# Designing a nanobody against Cas2

The target is the CRISPR-associated protein Cas2.

Target sequence: MKMNTILISYDLRAPGKDYPKLKSHLESYGNWAKPLESVWLIRTALTAVQVRDAAKNNVDQNDKIFAVDITSKESAWNNLSNDVSQWIQSNWK

Starting nanobody, numbered sequentially along the chain: QVKLEESGGGLVQAGGSLRLSCAASGRTDSIVLMGWFRQTPGKERELVAAILLADGSTHYADSVKGRFTISRDNAKSTVYLQMNSLKPEDTAVYYCAAQLRGKPDFYWGPGTQVTVSS

All structures and binding outcomes here are computed predictions, not laboratory measurements.

## CDR3 and the target's N-terminus

It would seem that valine in place of the binder's Phe106, in CDR3, leaves predicted affinity for the target higher. Phenylalanine packs against target Met3 and Ala45, while the smaller valine keeps only Met3. The contacts do not explain the gain, though a bulky ring may fit awkwardly between these target loops. This candidate becomes the parent sequence, against which further changes are judged.

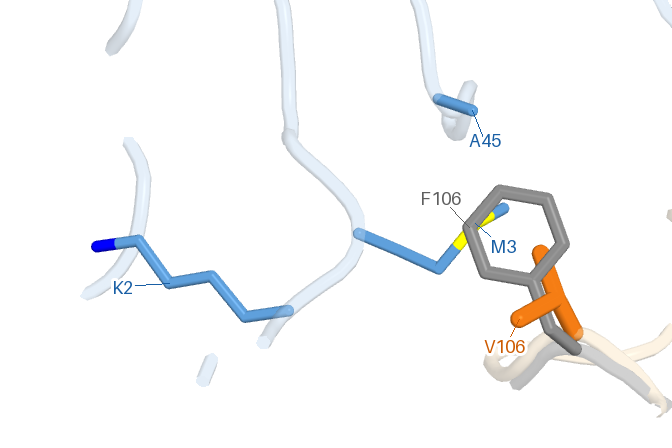
Valine in place of Phe106 near target Lys2, Met3 and Ala45, with the old side chain gray, the new one orange and target residues blue. The close-ups each come from a single predicted structure, whose polar contacts are dashed; the text counts only contacts that most of the models share.

The sequence containing glutamate in place of Lys103, also in CDR3, is predicted to bind with about the same tightness. Both residues hydrogen-bond to target Asn31 through their backbone, which may be why reversing the charge matters little. Binder Asp55 gains a hydrogen bond to target His25, without evident benefit. The parent sequence stands.

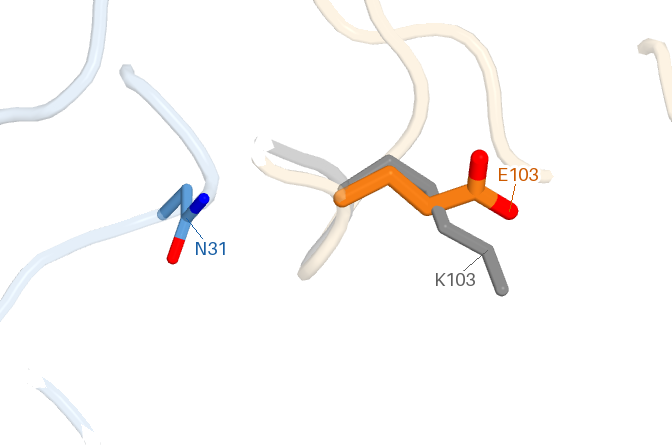
Glutamate in place of Lys103, beside target Asn31.

With valine in place of Asp55 in CDR2 and glutamate again in place of Lys103, predicted affinity stays about where it was. Asp55 only grazes target His25 in the parent sequence, and valine only grazes target Ser28. The bond to target Asn31 survives, though binder Trp108 leaves target Met1. Position 55 appears peripheral, and neither change is kept.

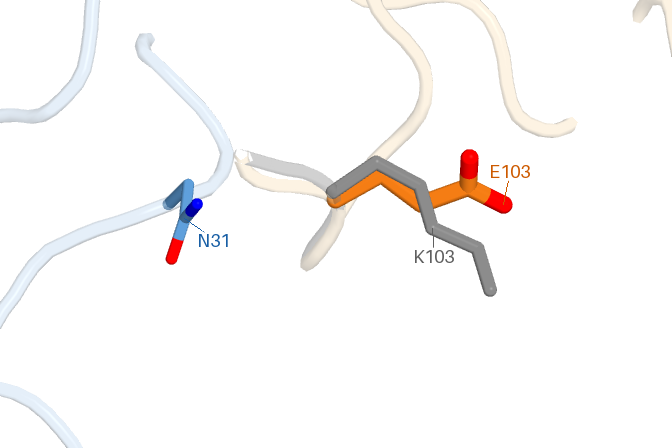
Glutamate in place of Lys103, shown with target Asn31.

## Where the three CDRs meet the target

It would seem that methionine in place of Leu33 in CDR1, isoleucine in place of Ala54 in CDR2 and valine in place of Pro104 in CDR3 together leave predicted affinity lower. In the parent sequence, Leu33 rests on target Leu46, Ala54 brushes target Ser28, and the backbone of Pro104 bonds to target Arg43. The candidate yields no reliable bound structure, so the loss cannot be traced to a contact. It is set aside.

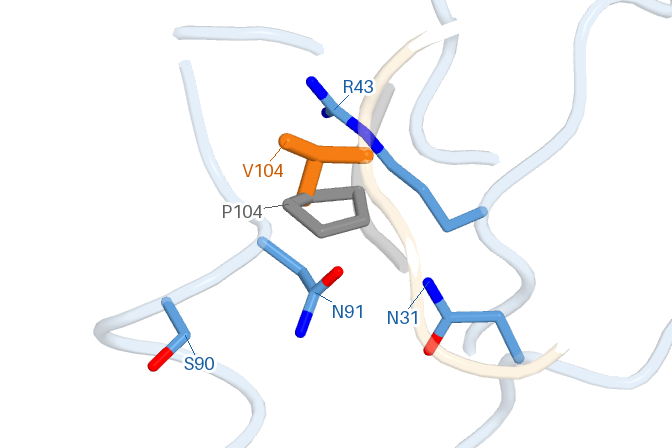
Valine in place of Pro104, near target Asn31, Arg43, Ser90 and Asn91.

The sequence containing aspartate in place of Leu33, tyrosine in place of His59 in CDR2 and asparagine in place of Gly102 in CDR3 is predicted to bind far more loosely. Leu33 and His59 ordinarily pack against target Leu46, while Gly102 bonds backbone to backbone with target Gly30. The new complex is too uncertain to interpret. Burying a charge against a leucine is a plausible cost, but the changes cannot be separated, and all are dropped.

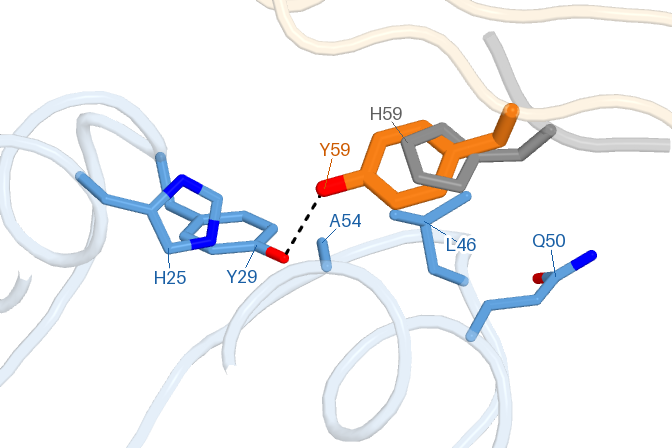
Tyrosine in place of His59, near target Tyr29, Leu46 and Gln50.

With tyrosine in place of Lys103, valine in place of Pro104 and tyrosine in place of Asp105, all in CDR3, predicted affinity falls. Tyr103 retains the backbone bond to target Asn31, and position 105 remains in light contact only. Val104, however, loses the bond to target Arg43, and binder Phe37 leaves target Ala45. Proline restricts the backbone and may hold this loop in its binding shape. New hydrogen bonds from binder Asp55 and His59 do not appear to compensate, and the parent sequence remains.

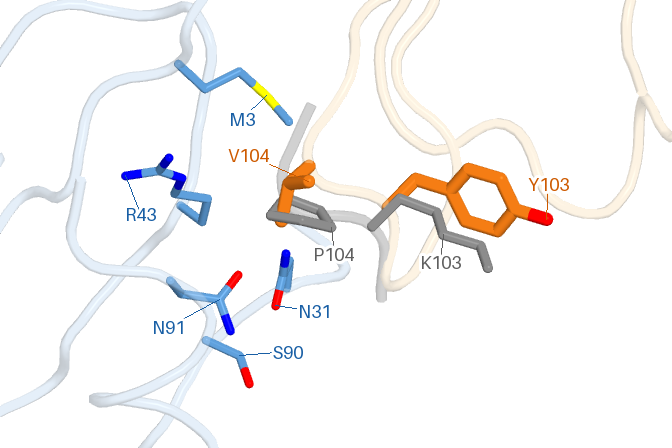
Valine in place of Pro104 and tyrosine in place of Lys103, near target Met3, Asn31 and Arg43.

It would seem that methionine in place of Leu33, on its own, leaves predicted affinity about where it was. Methionine keeps the packing on target Leu46 and also reaches target Tyr29, so this hydrophobic patch appears to accept a flexible side chain of similar size. The earlier loss involving Met33 therefore probably depends on the accompanying changes. Leucine is retained.

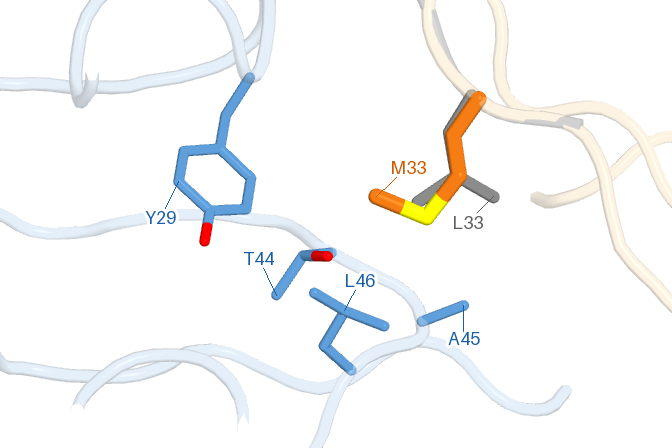
Methionine in place of Leu33, near target Tyr29, Thr44, Ala45 and Leu46.

The sequence containing glycine in place of Ala50 in CDR2, tyrosine in place of Lys103 and phenylalanine in place of Pro104 is predicted to bind more loosely. Glycine gives up a light touch on target Leu46. Phe104 packs against target Asn91, but the backbone bonds from positions 103 and 104 to target Asn31 and Arg43 both disappear. Binder Leu47 and His59 gain contacts with target Gln50, which seem a poor exchange for anchoring CDR3. The candidate is discarded.

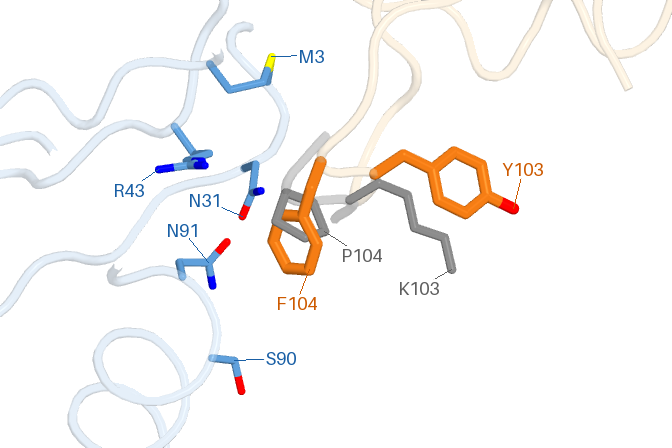
Phenylalanine in place of Pro104 and tyrosine in place of Lys103, near target Asn31, Arg43 and Asn91.

With threonine in place of Ala50 and asparagine in place of Gly102, predicted affinity falls. Both changes enlarge small residues, one beside target Leu46 and the other bonded to target Gly30. No dependable placement on the target emerges, so it is unclear whether either causes crowding. The parent sequence is unchanged.

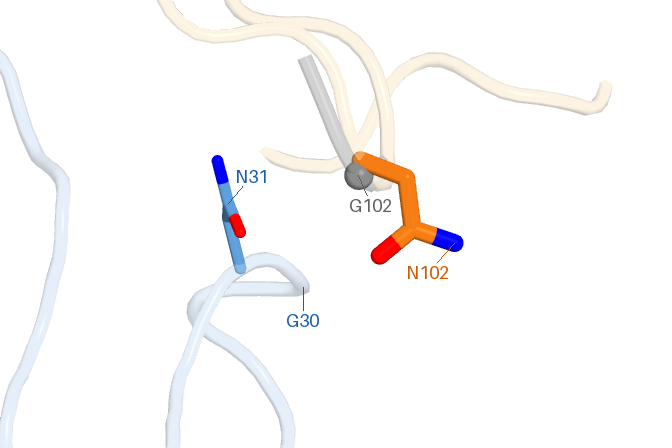
Asparagine in place of Gly102, beside target Gly30 and Asn31.

## CDR3 and its neighbouring loops

It would seem that asparagine in place of Gly102 and leucine in place of Val106 leave predicted affinity higher. Asn102 preserves the backbone bond to target Gly30, so the earlier losses cannot mean that asparagine is simply excluded here. Leucine reaches farther than valine, packing on target Lys2 and Ala45 as well as Met3, although binder Phe37 loses its contact with target Ala45. Fuller nonpolar packing without a rigid ring is a reasonable explanation, but neither change is isolated. Both enter the new parent sequence.

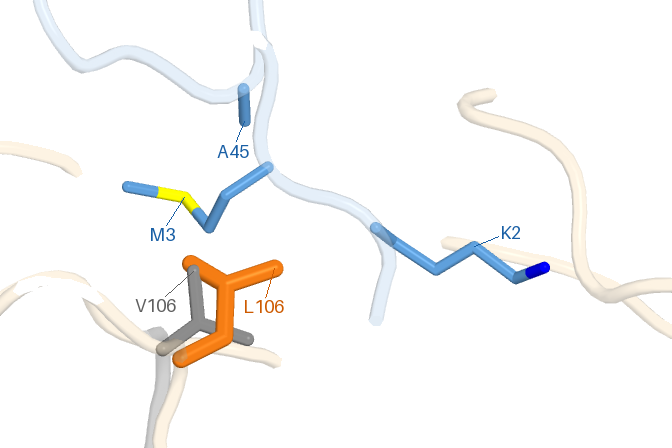
Leucine in place of Val106, near target Lys2, Met3 and Ala45.

The sequence containing leucine in place of Val32 in CDR1, arginine in place of Lys103 and glutamate in place of Asp105 is predicted to bind more loosely. Chemically these are mild changes, yet position 32 shifts from target Tyr29 to Gly30, and position 105 trades a salt bridge with target Arg43 for packing on Met1. Binder residues 102 to 104 lose their backbone bonds to the target, and binder Arg101 leaves target Gly30. CDR3 appears dislodged, which new contacts from binder Asp55 do not offset. Nothing is carried forward.

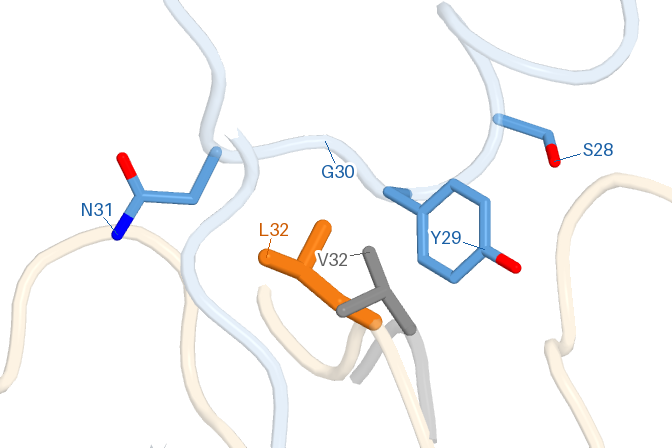
Leucine in place of Val32, near target Ser28, Tyr29, Gly30 and Asn31.

With glutamine in place of Leu52 in CDR2, leucine in place of Arg101 in CDR3 and methionine in place of Leu106, predicted affinity falls. Gln52 still meets target Tyr29 and adds Leu46, and Leu101 still lies on target Gly30. Met106 holds target Met3 and Ala45 but misses Lys2. Such modest differences do not clearly explain the result, though a polar amide may sit poorly against a hydrophobic patch. The parent sequence stands.

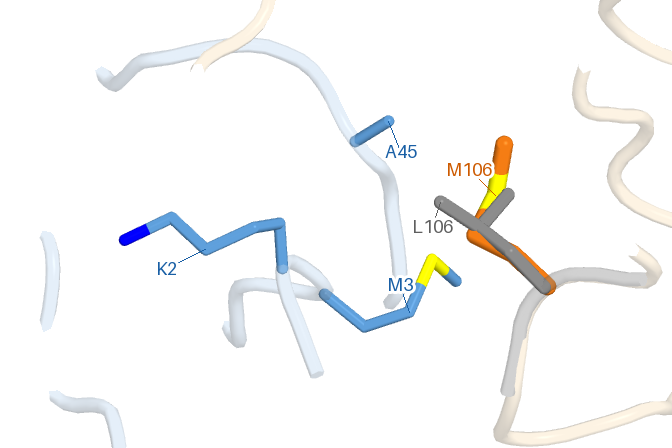
Methionine in place of Leu106, near target Lys2, Met3 and Ala45.

## CDR1 and the surface around target Tyr29 and Leu46

It would seem that serine in place of Leu33, leucine in place of Gln99 in CDR3 and isoleucine in place of Leu106 leave predicted affinity much lower. The short, polar serine loses the packing on target Ala45 and Leu46. Leu99 still touches target Met3, but lacks the amide with which glutamine bonds to the backbone of target Arg43. Ile106 gives up target Lys2 and Ala45 for Met1, and the backbone bonds from binder Lys103 and Pro104 vanish. Several supports seem to fail together, and the candidate is dropped.

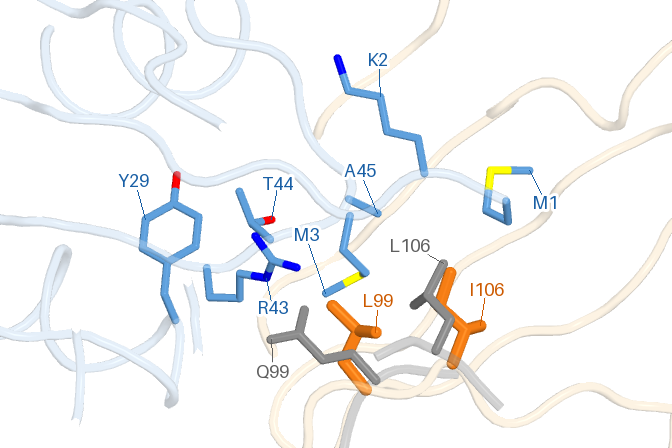
Leucine in place of Gln99 and isoleucine in place of Leu106, near target Met1, Lys2, Met3, Arg43 and Ala45.

The sequence containing alanine in place of Val32, tyrosine in place of Leu33 and isoleucine in place of Leu52 is predicted to bind far more loosely. Alanine only skims target Tyr29, while Ile52 keeps that contact and adds Ser28. Tyr33 replaces leucine's packing with hydrogen bonds to target Thr44 and the backbone of Ala45. Meanwhile binder Gln99 leaves target Met3, and binder Pro104 loses its bond to target Arg43. The large ring may win its bonds by displacing CDR3, though it is not tested alone. None of these changes is kept.

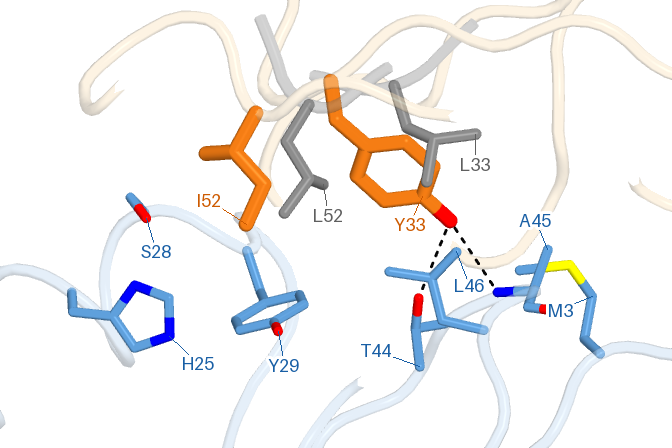
Tyrosine in place of Leu33 and isoleucine in place of Leu52, near target Ser28, Tyr29, Thr44, Ala45 and Leu46.

With phenylalanine in place of the binder's Asp29, in CDR1, predicted affinity stays about where it was. Neither side chain makes lasting contact with the target, which probably explains why so different a residue has so little effect. The parent sequence remains.

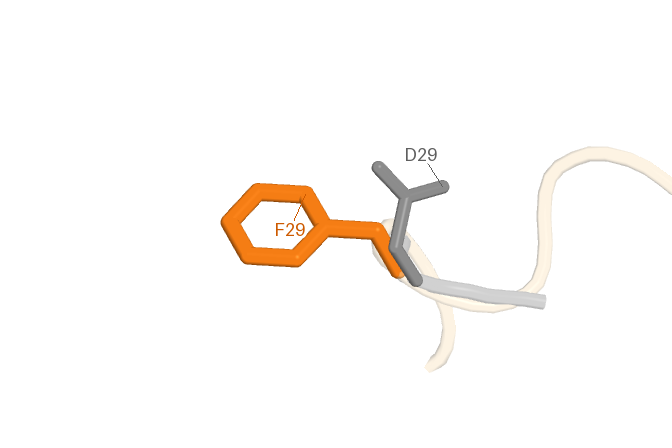
Phenylalanine in place of Asp29, with no target residue near enough to draw.

It would seem that glutamine in place of Val32, tyrosine in place of Leu52 and serine in place of Asn102 leave predicted affinity much lower. Val32 and Leu52 both pack against target Tyr29 in the parent sequence, and Asn102 bonds to target Gly30. Larger, more polar residues may spoil the fit around that target tyrosine, but no trustworthy complex is available to show it. The candidate is set aside.

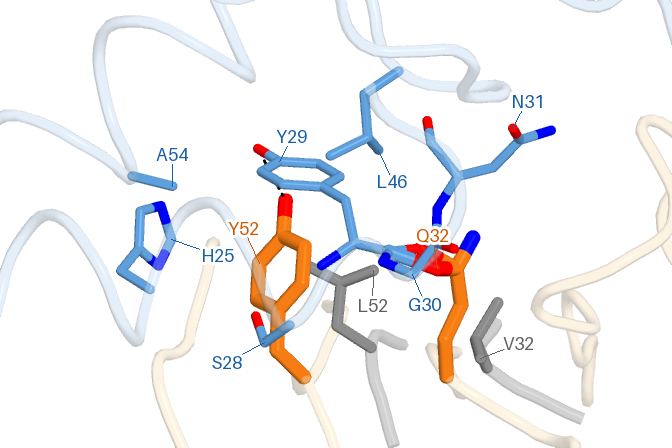
Tyrosine in place of Leu52 and glutamine in place of Val32, near target Ser28, Tyr29, Gly30 and Leu46.

The sequence containing phenylalanine in place of Asp29, isoleucine in place of Leu33 and glutamate in place of Lys103 is predicted to bind more tightly. Binder Phe29 still has no lasting contact, and Glu103 keeps the backbone bond to target Asn31. Ile33 packs on target Tyr29, whereas leucine lies on Ala45 and Leu46. Binder Gln99 now packs against target Thr44 and hydrogen-bonds both to it and to the backbone of target Tyr29, perhaps because isoleucine's different branching makes room. The other two changes each make little difference alone, which points toward isoleucine, although a joint effect remains possible. All three are kept.

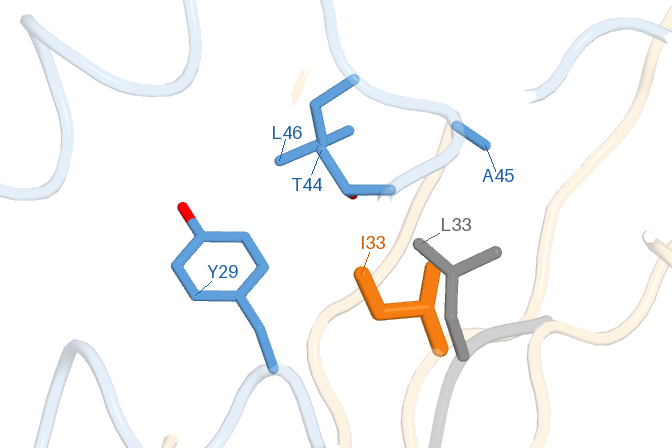
Isoleucine in place of Leu33, near target Tyr29, Thr44, Ala45 and Leu46.

## The interface as a whole

This last candidate is the best overall, differing from the start by Phe29, Ile33, Asn102, Glu103 and Leu106. It is predicted to bind far better than the starting nanobody, with moderate confidence in the modelled interface.

Final sequence: QVKLEESGGGLVQAGGSLRLSCAASGRTFSIVIMGWFRQTPGKERELVAAILLADGSTHYADSVKGRFTISRDNAKSTVYLQMNSLKPEDTAVYYCAAQLRNEPDLYWGPGTQVTVSS

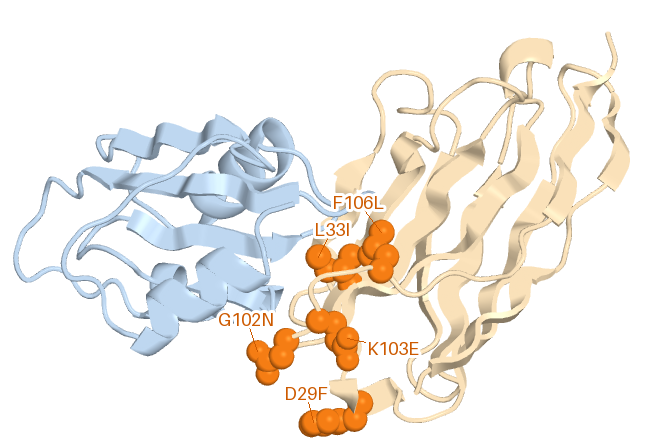
The final complex, with the target pale blue, the binder pale orange and side chains that differ from the start as orange spheres.

The predictions favor a CDR3 whose backbone at positions 102 to 104 bonds to target Gly30, Asn31 and Arg43. Glycine or asparagine can serve at 102 and lysine or glutamate at 103, while every candidate lacking Pro104 fares worse, always alongside other changes. Binder Gln99 supplies an amide that bonds to target Thr44 and the surrounding backbone.

Beside these bonds, the predictions favor medium-sized aliphatic side chains: binder Val32 and Ile33 against target Tyr29, and binder Leu106 against target Lys2, Met3 and Ala45. Binder Leu47 and His59 cover target Leu46, while the framework encloses target Lys2 with Phe37, Arg45, Trp108 and a salt bridge from Glu44. Binder positions 29 and 55 appear tolerant.

The predictions disfavor phenylalanine at binder position 106 and, on the evidence of combined changes only, charged, small polar or aromatic residues at 33 and replacements for Val32, Leu52 or Gln99. Above all, they argue against new contacts that cost CDR3 its backbone bonds to the target.